Q: How does a small protein grip a surface where exposed hydrophobic side chains lie among arginines and glycine-containing loops? It has to cover the greasy parts without stranding polar groups that would otherwise bond to water. That is the problem at this site on a putative DNA-binding protein from bacteria.

The target sequence is: MLQFRNVEAEPTDQVTTWPFEALVTAIDRGLVPDWQPIFAEIRRAPWGQVARSIERYLEVSDRDGSTVLFQLAIDRAREVAEAAEKGEVAERVRDAIARSGLTSAQFANEVGTSASRLSTYATGSVTPSASMLIRIERAGEEEEPCAAE

The starting minibinder, 76 residues long, is: SRQAVRRHELAEYLVGELRDVVRDALEKNEFNAGLSFSREGLAELLDAIDATPEADVTLAKAQEYVDLLKKYVKPN

Predicted complex (target, then binder):
Amino acid sequence: MLQFRNVEAEPTDQVTTWPFEALVTAIDRGLVPDWQPIFAEIRRAPWGQVARSIERYLEVSDRDGSTVLFQLAIDRAREVAEAAEKGEVAERVRDAIARSGLTSAQFANEVGTSASRLSTYATGSVTPSASMLIRIERAGEEEEPCAAE
Amino acid sequence: SRQAVRRHELAEYLVGELRDVVRDALEKNEFNAGLSFSREGLAELLDAIDATPEADVTLAKAQEYVDLLKKYVKPN
């Protein structure tokens, strides 16, 4: 658990509750121990309020060599999160196919795509649209839970 | 302690990012966002980072390297 001391807020305050000016002050002061809660929040929520506020600040501020570290942290946290999201979608696709009991080719025909395209969804190289993911998950449910068949 | 582990993890992260940023700037002769930089200063900083064993990476070392980065990389 991270502790912080870089603002006049109470020690139990989360960085997401800091006024914008407190966030900017901590960044500009350049005391690395004070950056701990900021980097932790960037990693936790890379599109959250703190990350977006820092990006806005970096766009309009006089930059120096150290402010690049904040943009890099944001970019990398978003890359990690996007990779995890793509992996989760690919896992859902594989799970739906497995639950269906169908071959990949049969499953692709069921949801209205090609076996080649479905394979790209299952590996995560291409992410299906939200509507295609819904069809994929529904096709998996229809084959698994039906005891009346 | 868990706080000591998290501070060490932050220090390792920052020193790694500093190394990558400085190495890239020296290779491309260009710093991110078009900032001016001392090539000799960044080369010295990279040498200092590369000479630091991972076991010795602390927040105090990370602070030292951040301060040097700010010294050698300025707005235009």

A: Each variant is compared with the parent, meaning the best design so far. All structures and changes in binding come from computation, and none is confirmed by experiment.

Q: What does Lys70His do in the binder's third helix?

A: It is predicted to be severely damaging. Lys70 lies against target Asp64 and Ser66, while the histidine variant cannot be placed reliably. A long, positive side chain probably suits this acidic spot better than a short, mostly neutral ring.

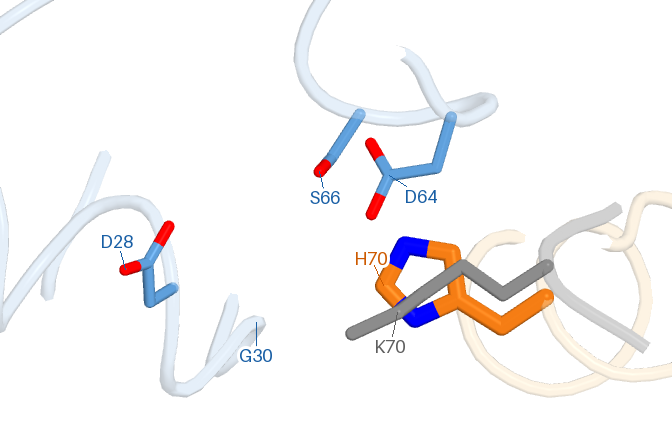
Lys70His near target Asp64 and Ser66, with the old side chain gray, the new one orange and target residues blue. Each close-up shows one of several predicted models, with close polar atoms joined by dashes; the text goes by what most predictions agree on, which may be fewer bonds.

Q: And Leu69Ser, next door?

A: The modelled interaction gets much weaker. Binder Leu69 rests on target Gly65, and with serine no dependable binding arrangement emerges. Glycine leaves the backbone exposed, and a small polar residue may cover it poorly.

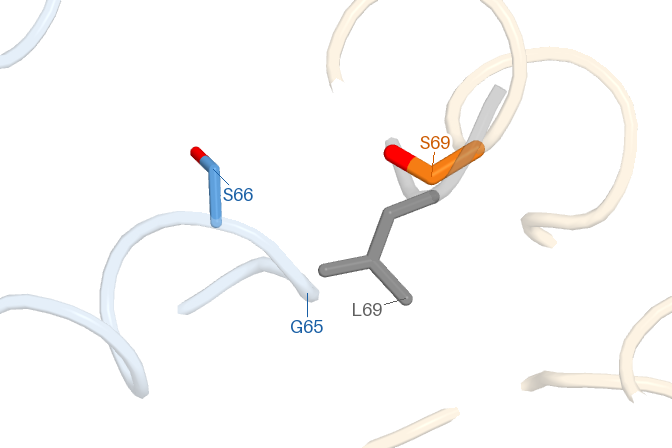
Leu69Ser, overlaid on the parent's pose, with target Gly65 and Ser66.

Q: What about Arg6Lys in the first helix?

A: This is predicted to destabilize the complex. Arg6 only grazes target Gln36, and the lysine variant's placement is uncertain. The charge is conserved, and so slight a contact does not explain the loss.

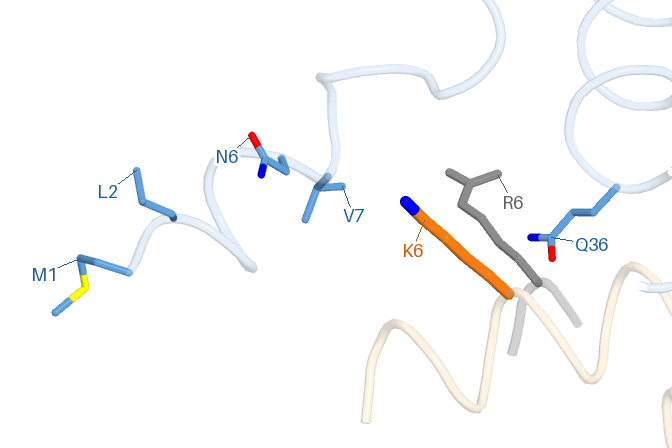
Arg6Lys with target Gln36 and residues near the target's N-terminus.

Q: How does Glu17Gln fare, further along that helix?

A: The modelled interaction gets stronger, and this variant becomes the parent. Glu17 forms a salt bridge with target Arg76. Gln17 hydrogen-bonds to that arginine instead and also meets target Leu72. Binder Asp20, already paired with Arg76, now packs against it too, so a second negative charge may be unnecessary.

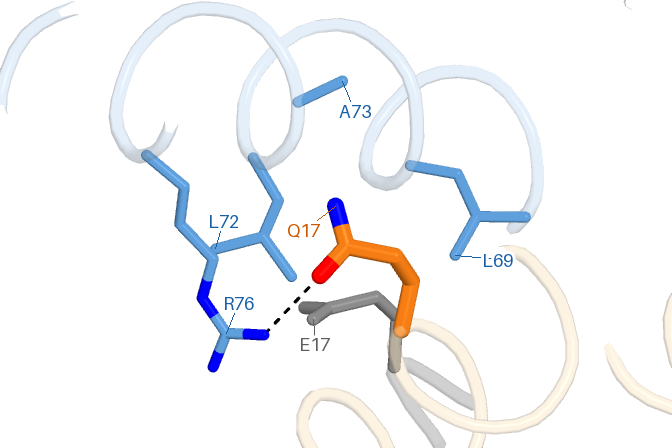
Glu17Gln with target Leu69, Leu72, Ala73 and Arg76.

Q: What happens with Gln17Leu and Leu18Met together?

A: The pair is predicted to be advantageous, and both are carried forward. Leu17 keeps the contact with target Leu72 but gives up the hydrogen bond to Arg76. Met18 touches target Leu69, as the leucine did. Nonpolar side chains plausibly suit these target leucines, though neither mutation can be credited alone.

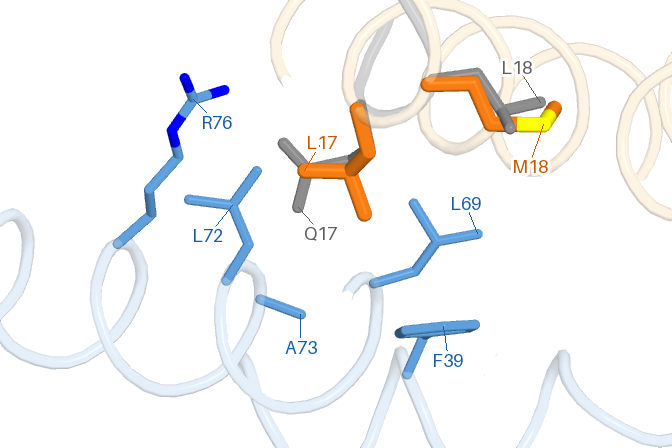
Gln17Leu and Leu18Met with target Phe39, Leu69, Leu72 and Arg76.

Q: And Tyr65Val in the third helix?

A: Predicted binding weakens. Neither residue makes a lasting contact with the target. Elsewhere, binder Val21 loses target Val68, while binder Leu17 gains target Ala73. The effect may be indirect, since valine is smaller and less suited to a helix.

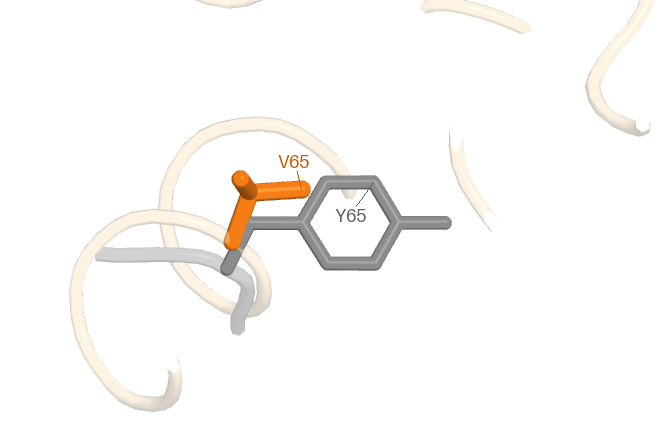
Tyr65Val, with no target residue close enough to be drawn.

Q: What does Gln63Phe do in the same helix?

A: It is predicted to destabilize the complex greatly. Gln63 hydrogen-bonds to the backbone of target Gly30 and Val32 and lies against Leu31 and Val32. Phenylalanine retains only the packing with Val32. The binder shifts, gaining contacts around target Leu72, Ala73 and Arg76 while its Leu14 leaves target Val32 and Trp35. The amide probably anchors the binder's position.

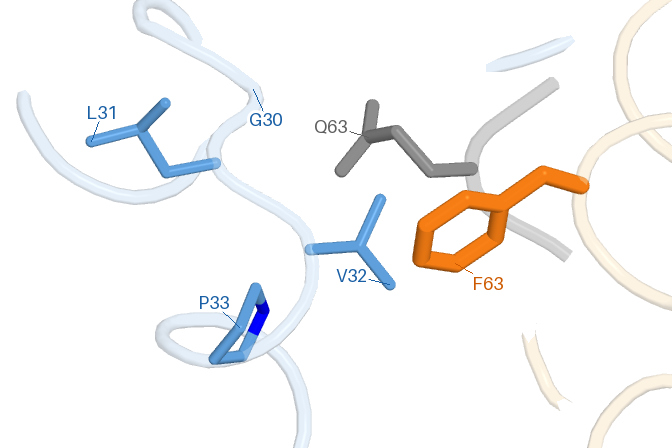
Gln63Phe with target Gly30, Leu31, Val32 and Pro33.

Q: And Gln63Tyr?

A: Again the modelled interaction is far weaker than the parent's. Tyrosine touches target Val32 but makes neither backbone hydrogen bond. Binder Leu17 gains target Ala73, but packing contacts with target Trp35, Val68 and Arg76 are lost. A hydroxyl on a bulky ring apparently cannot replace glutamine's compact donor and acceptor pair.

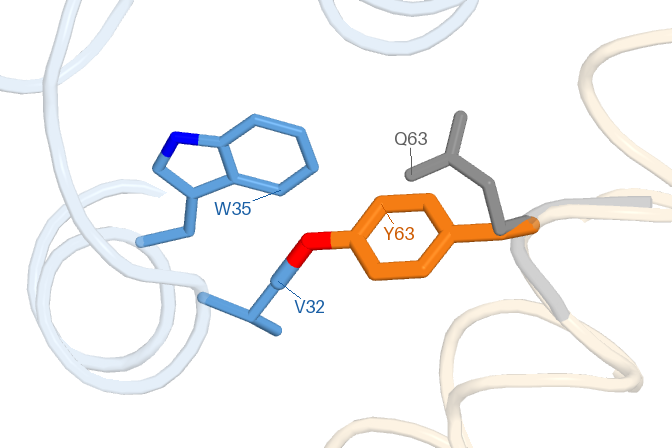
Gln63Tyr with target Val32 and Trp35, the parent overlaid on the new pose.

Q: What comes of combining Asp20His and Ala62Leu?

A: They are predicted to be tolerated, without a clear gain, so the parent stays. In the first helix, His20 trades the salt bridge to target Arg76 for a hydrogen bond and reaches Leu72. In the third, Leu62 sits against target Val32, which alanine only brushes. Other contacts form, but binder Leu14 loses target Trp35. The mutations could each be neutral or could offset one another.

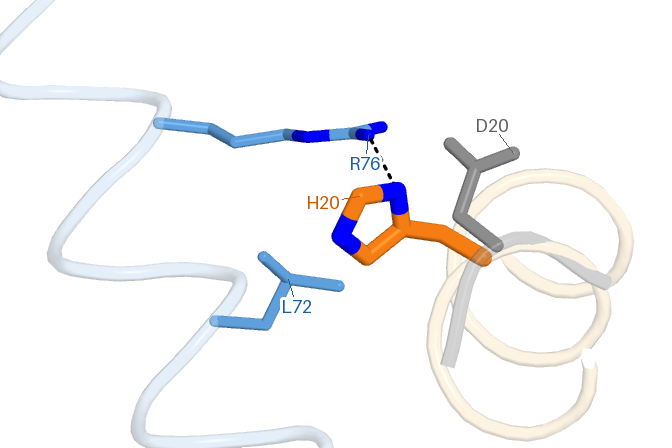
Asp20His with target Leu72 and Arg76.

Q: How about Asn32His, in a binder loop?

A: The modelled interaction is essentially unchanged, and the mutation is not kept. Both residues contact target Val68. A backbone hydrogen bond between binder Val73 and target Gly65 disappears at no evident cost.

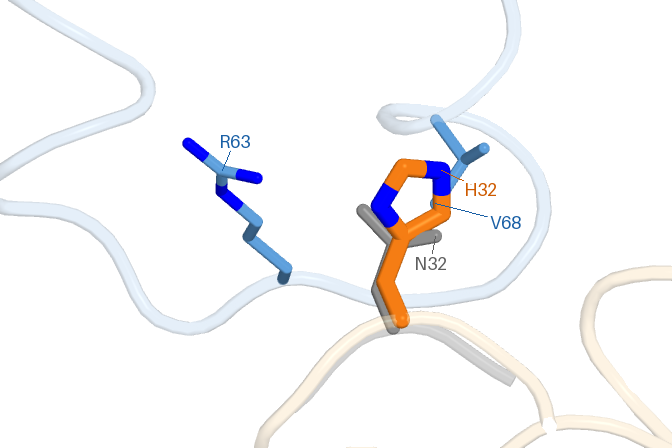
Asn32His with target Arg63 and Val68.

Q: And its neighbour, Phe31Met?

A: This too is predicted to be tolerated, leaving the parent in place. Phe31 lies against target Val68, whereas methionine hardly reaches it. That suggests the aromatic contact is dispensable.

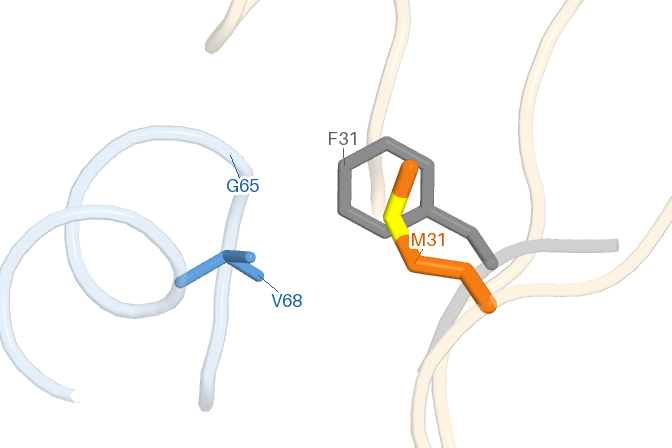
Phe31Met with target Gly65 and Val68.

Q: What about Leu69Glu with Pro75Asn?

A: Together they are predicted to be highly damaging. Glu69 still meets target Gly65 but loses target Leu69. Near the binder's end, Pro75 rests on target Arg63, while Asn75 only skims Asp62 and Arg63. Binder Lys70 also loses target Asp64. A charge facing a nonpolar spot is a plausible cause, consistent with Leu69Ser, but removing the rigid proline may contribute.

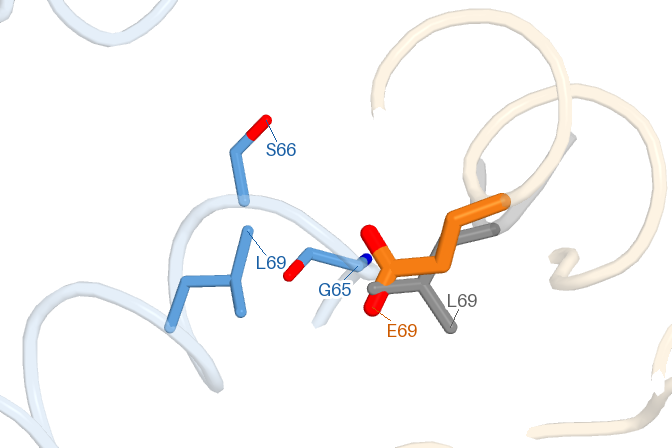
Binder Leu69Glu with target Gly65, Ser66 and Leu69.

Q: How do Leu14Arg and Phe31Ile fare together?

A: The modelled interaction weakens sharply. In the parent's first helix, Leu14 nestles among target Val32, Trp35 and Phe39, while loop residue Phe31 touches target Val68. The variant has no trustworthy placement. Burying arginine in that hydrophobic patch is the likelier problem, given that position 31 accepts methionine, but the effects are not separated.

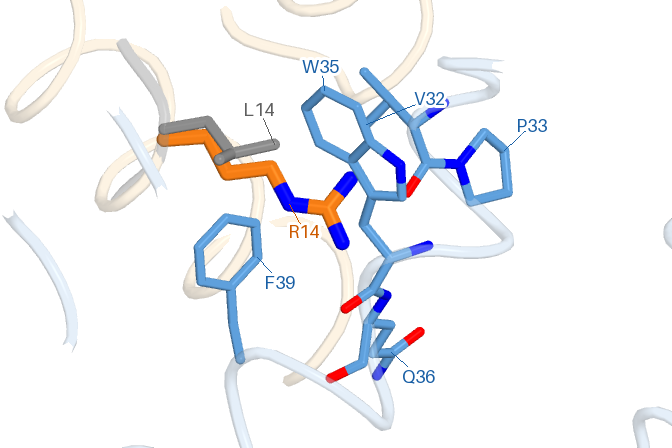
Leu14Arg, overlaid on the parent's pose, with target Val32, Trp35 and Phe39.

Q: What does Leu10Phe do in the first helix?

A: It is predicted to stabilize the complex, and this variant becomes the parent. Leu10 contacts only target Gln36 in the preceding parent, whereas Phe10 spans Val32, Trp35, Gln36 and Phe39. Binder Leu17 also gains target Phe39 and Arg76, although binder Val73 loses its backbone bond to target Gly65. The broad ring probably covers the aromatic patch more completely.

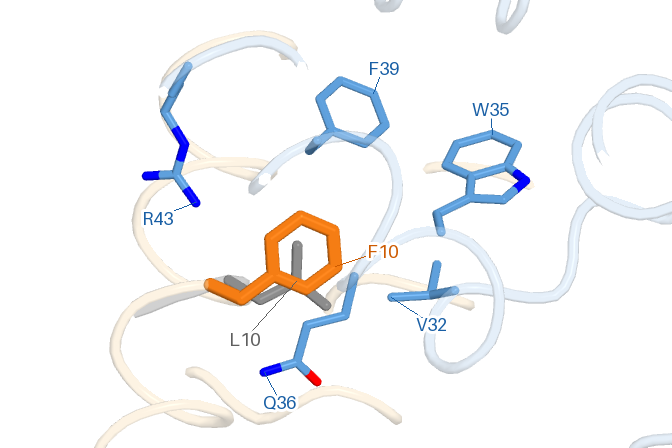
Leu10Phe with target Val32, Trp35, Gln36 and Phe39.

Q: And Leu35Ile, in the binder's loop?

A: Predicted binding stays about level, so Leu35 is retained. Leucine touches target Arg63 and Asp64, and isoleucine only Arg63. Gains elsewhere, including a hydrogen bond from binder Lys70 to the backbone of target Asp28, may balance lost loop contacts with target Gly65 and Val68.

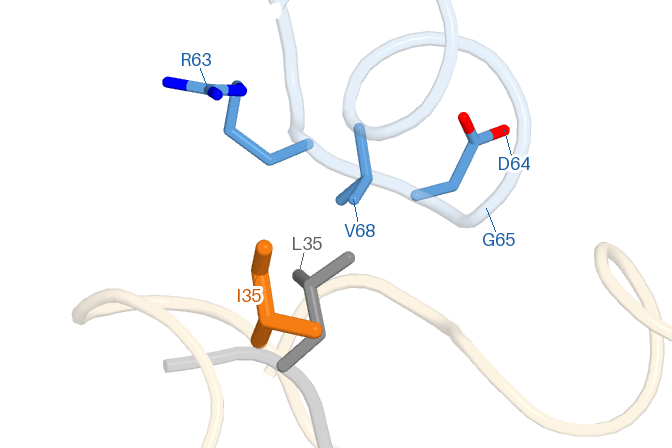
Leu35Ile with target Arg63, Asp64, Gly65 and Val68.

Q: What about Tyr13Phe with Leu17Tyr, both in the first helix?

A: The combination is predicted to be damaging and is not kept. Phe13 preserves tyrosine's contacts with target Phe39 and Arg43. Tyr17 keeps leucine's contacts with target Phe39, Leu72 and Arg76 and adds Ala73. However, binder Gln63 loses its hydrogen bond to target Gly30. Extra bulk at position 17 might disturb that anchor, though the missing hydroxyl at 13 could also matter.

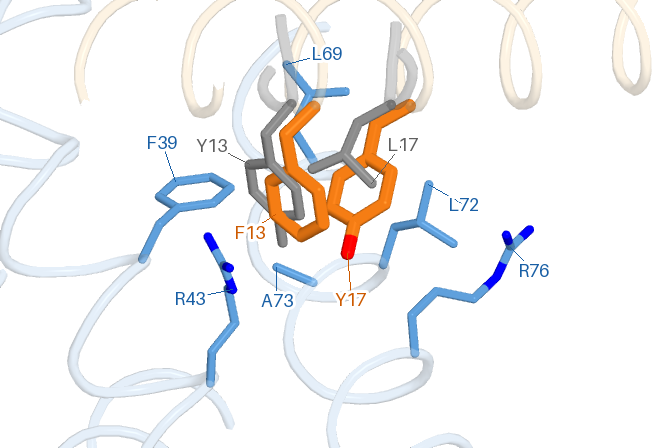
Tyr13Phe and Leu17Tyr with target Phe39, Arg43, Leu72, Ala73 and Arg76.

Q: Which design comes out best overall?

A: The one carrying Leu10Phe, Glu17Leu and Leu18Met relative to the start. Its modelled interaction is much stronger than the starting design's, and its interface is predicted with confidence.

Its sequence is: SRQAVRRHEFAEYLVGLMRDVVRDALEKNEFNAGLSFSREGLAELLDAIDATPEADVTLAKAQEYVDLLKKYVKPN

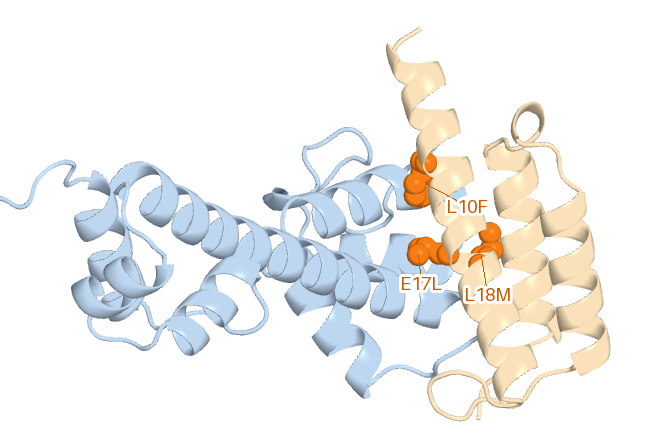
The final complex, with the target pale blue, the binder pale orange and side chains that differ from the start as orange spheres.

Q: So what does this target want from a binder?

A: The predictions favor a hydrophobic face on the first helix. Binder Phe10 and Leu14 cover target Val32, Trp35 and Phe39, with binder Tyr13 alongside. Binder Leu17 and Met18, favored as a pair, meet target Leu72 and Leu69. Position 17 needs no negative charge, despite the nearby target Arg76.

On the third helix, they favor Gln63 for hydrogen bonds to the target backbone, nonpolar Leu69 over target Gly65, and long, positive Lys70 beside target Asp64. Binder Arg6 and Tyr65 are also worth keeping, for less clear reasons. Binder loop positions 31, 32 and 35 each accept a modest substitution without predicted benefit.

The predictions argue against aromatic rings at binder position 63, serine at 69 and histidine at 70. With less certainty, because the mutations come in pairs, they also disfavor charges at 14 or 69 and tyrosine at 17. Added packing appears most useful when it leaves Gln63's hydrogen bonds intact.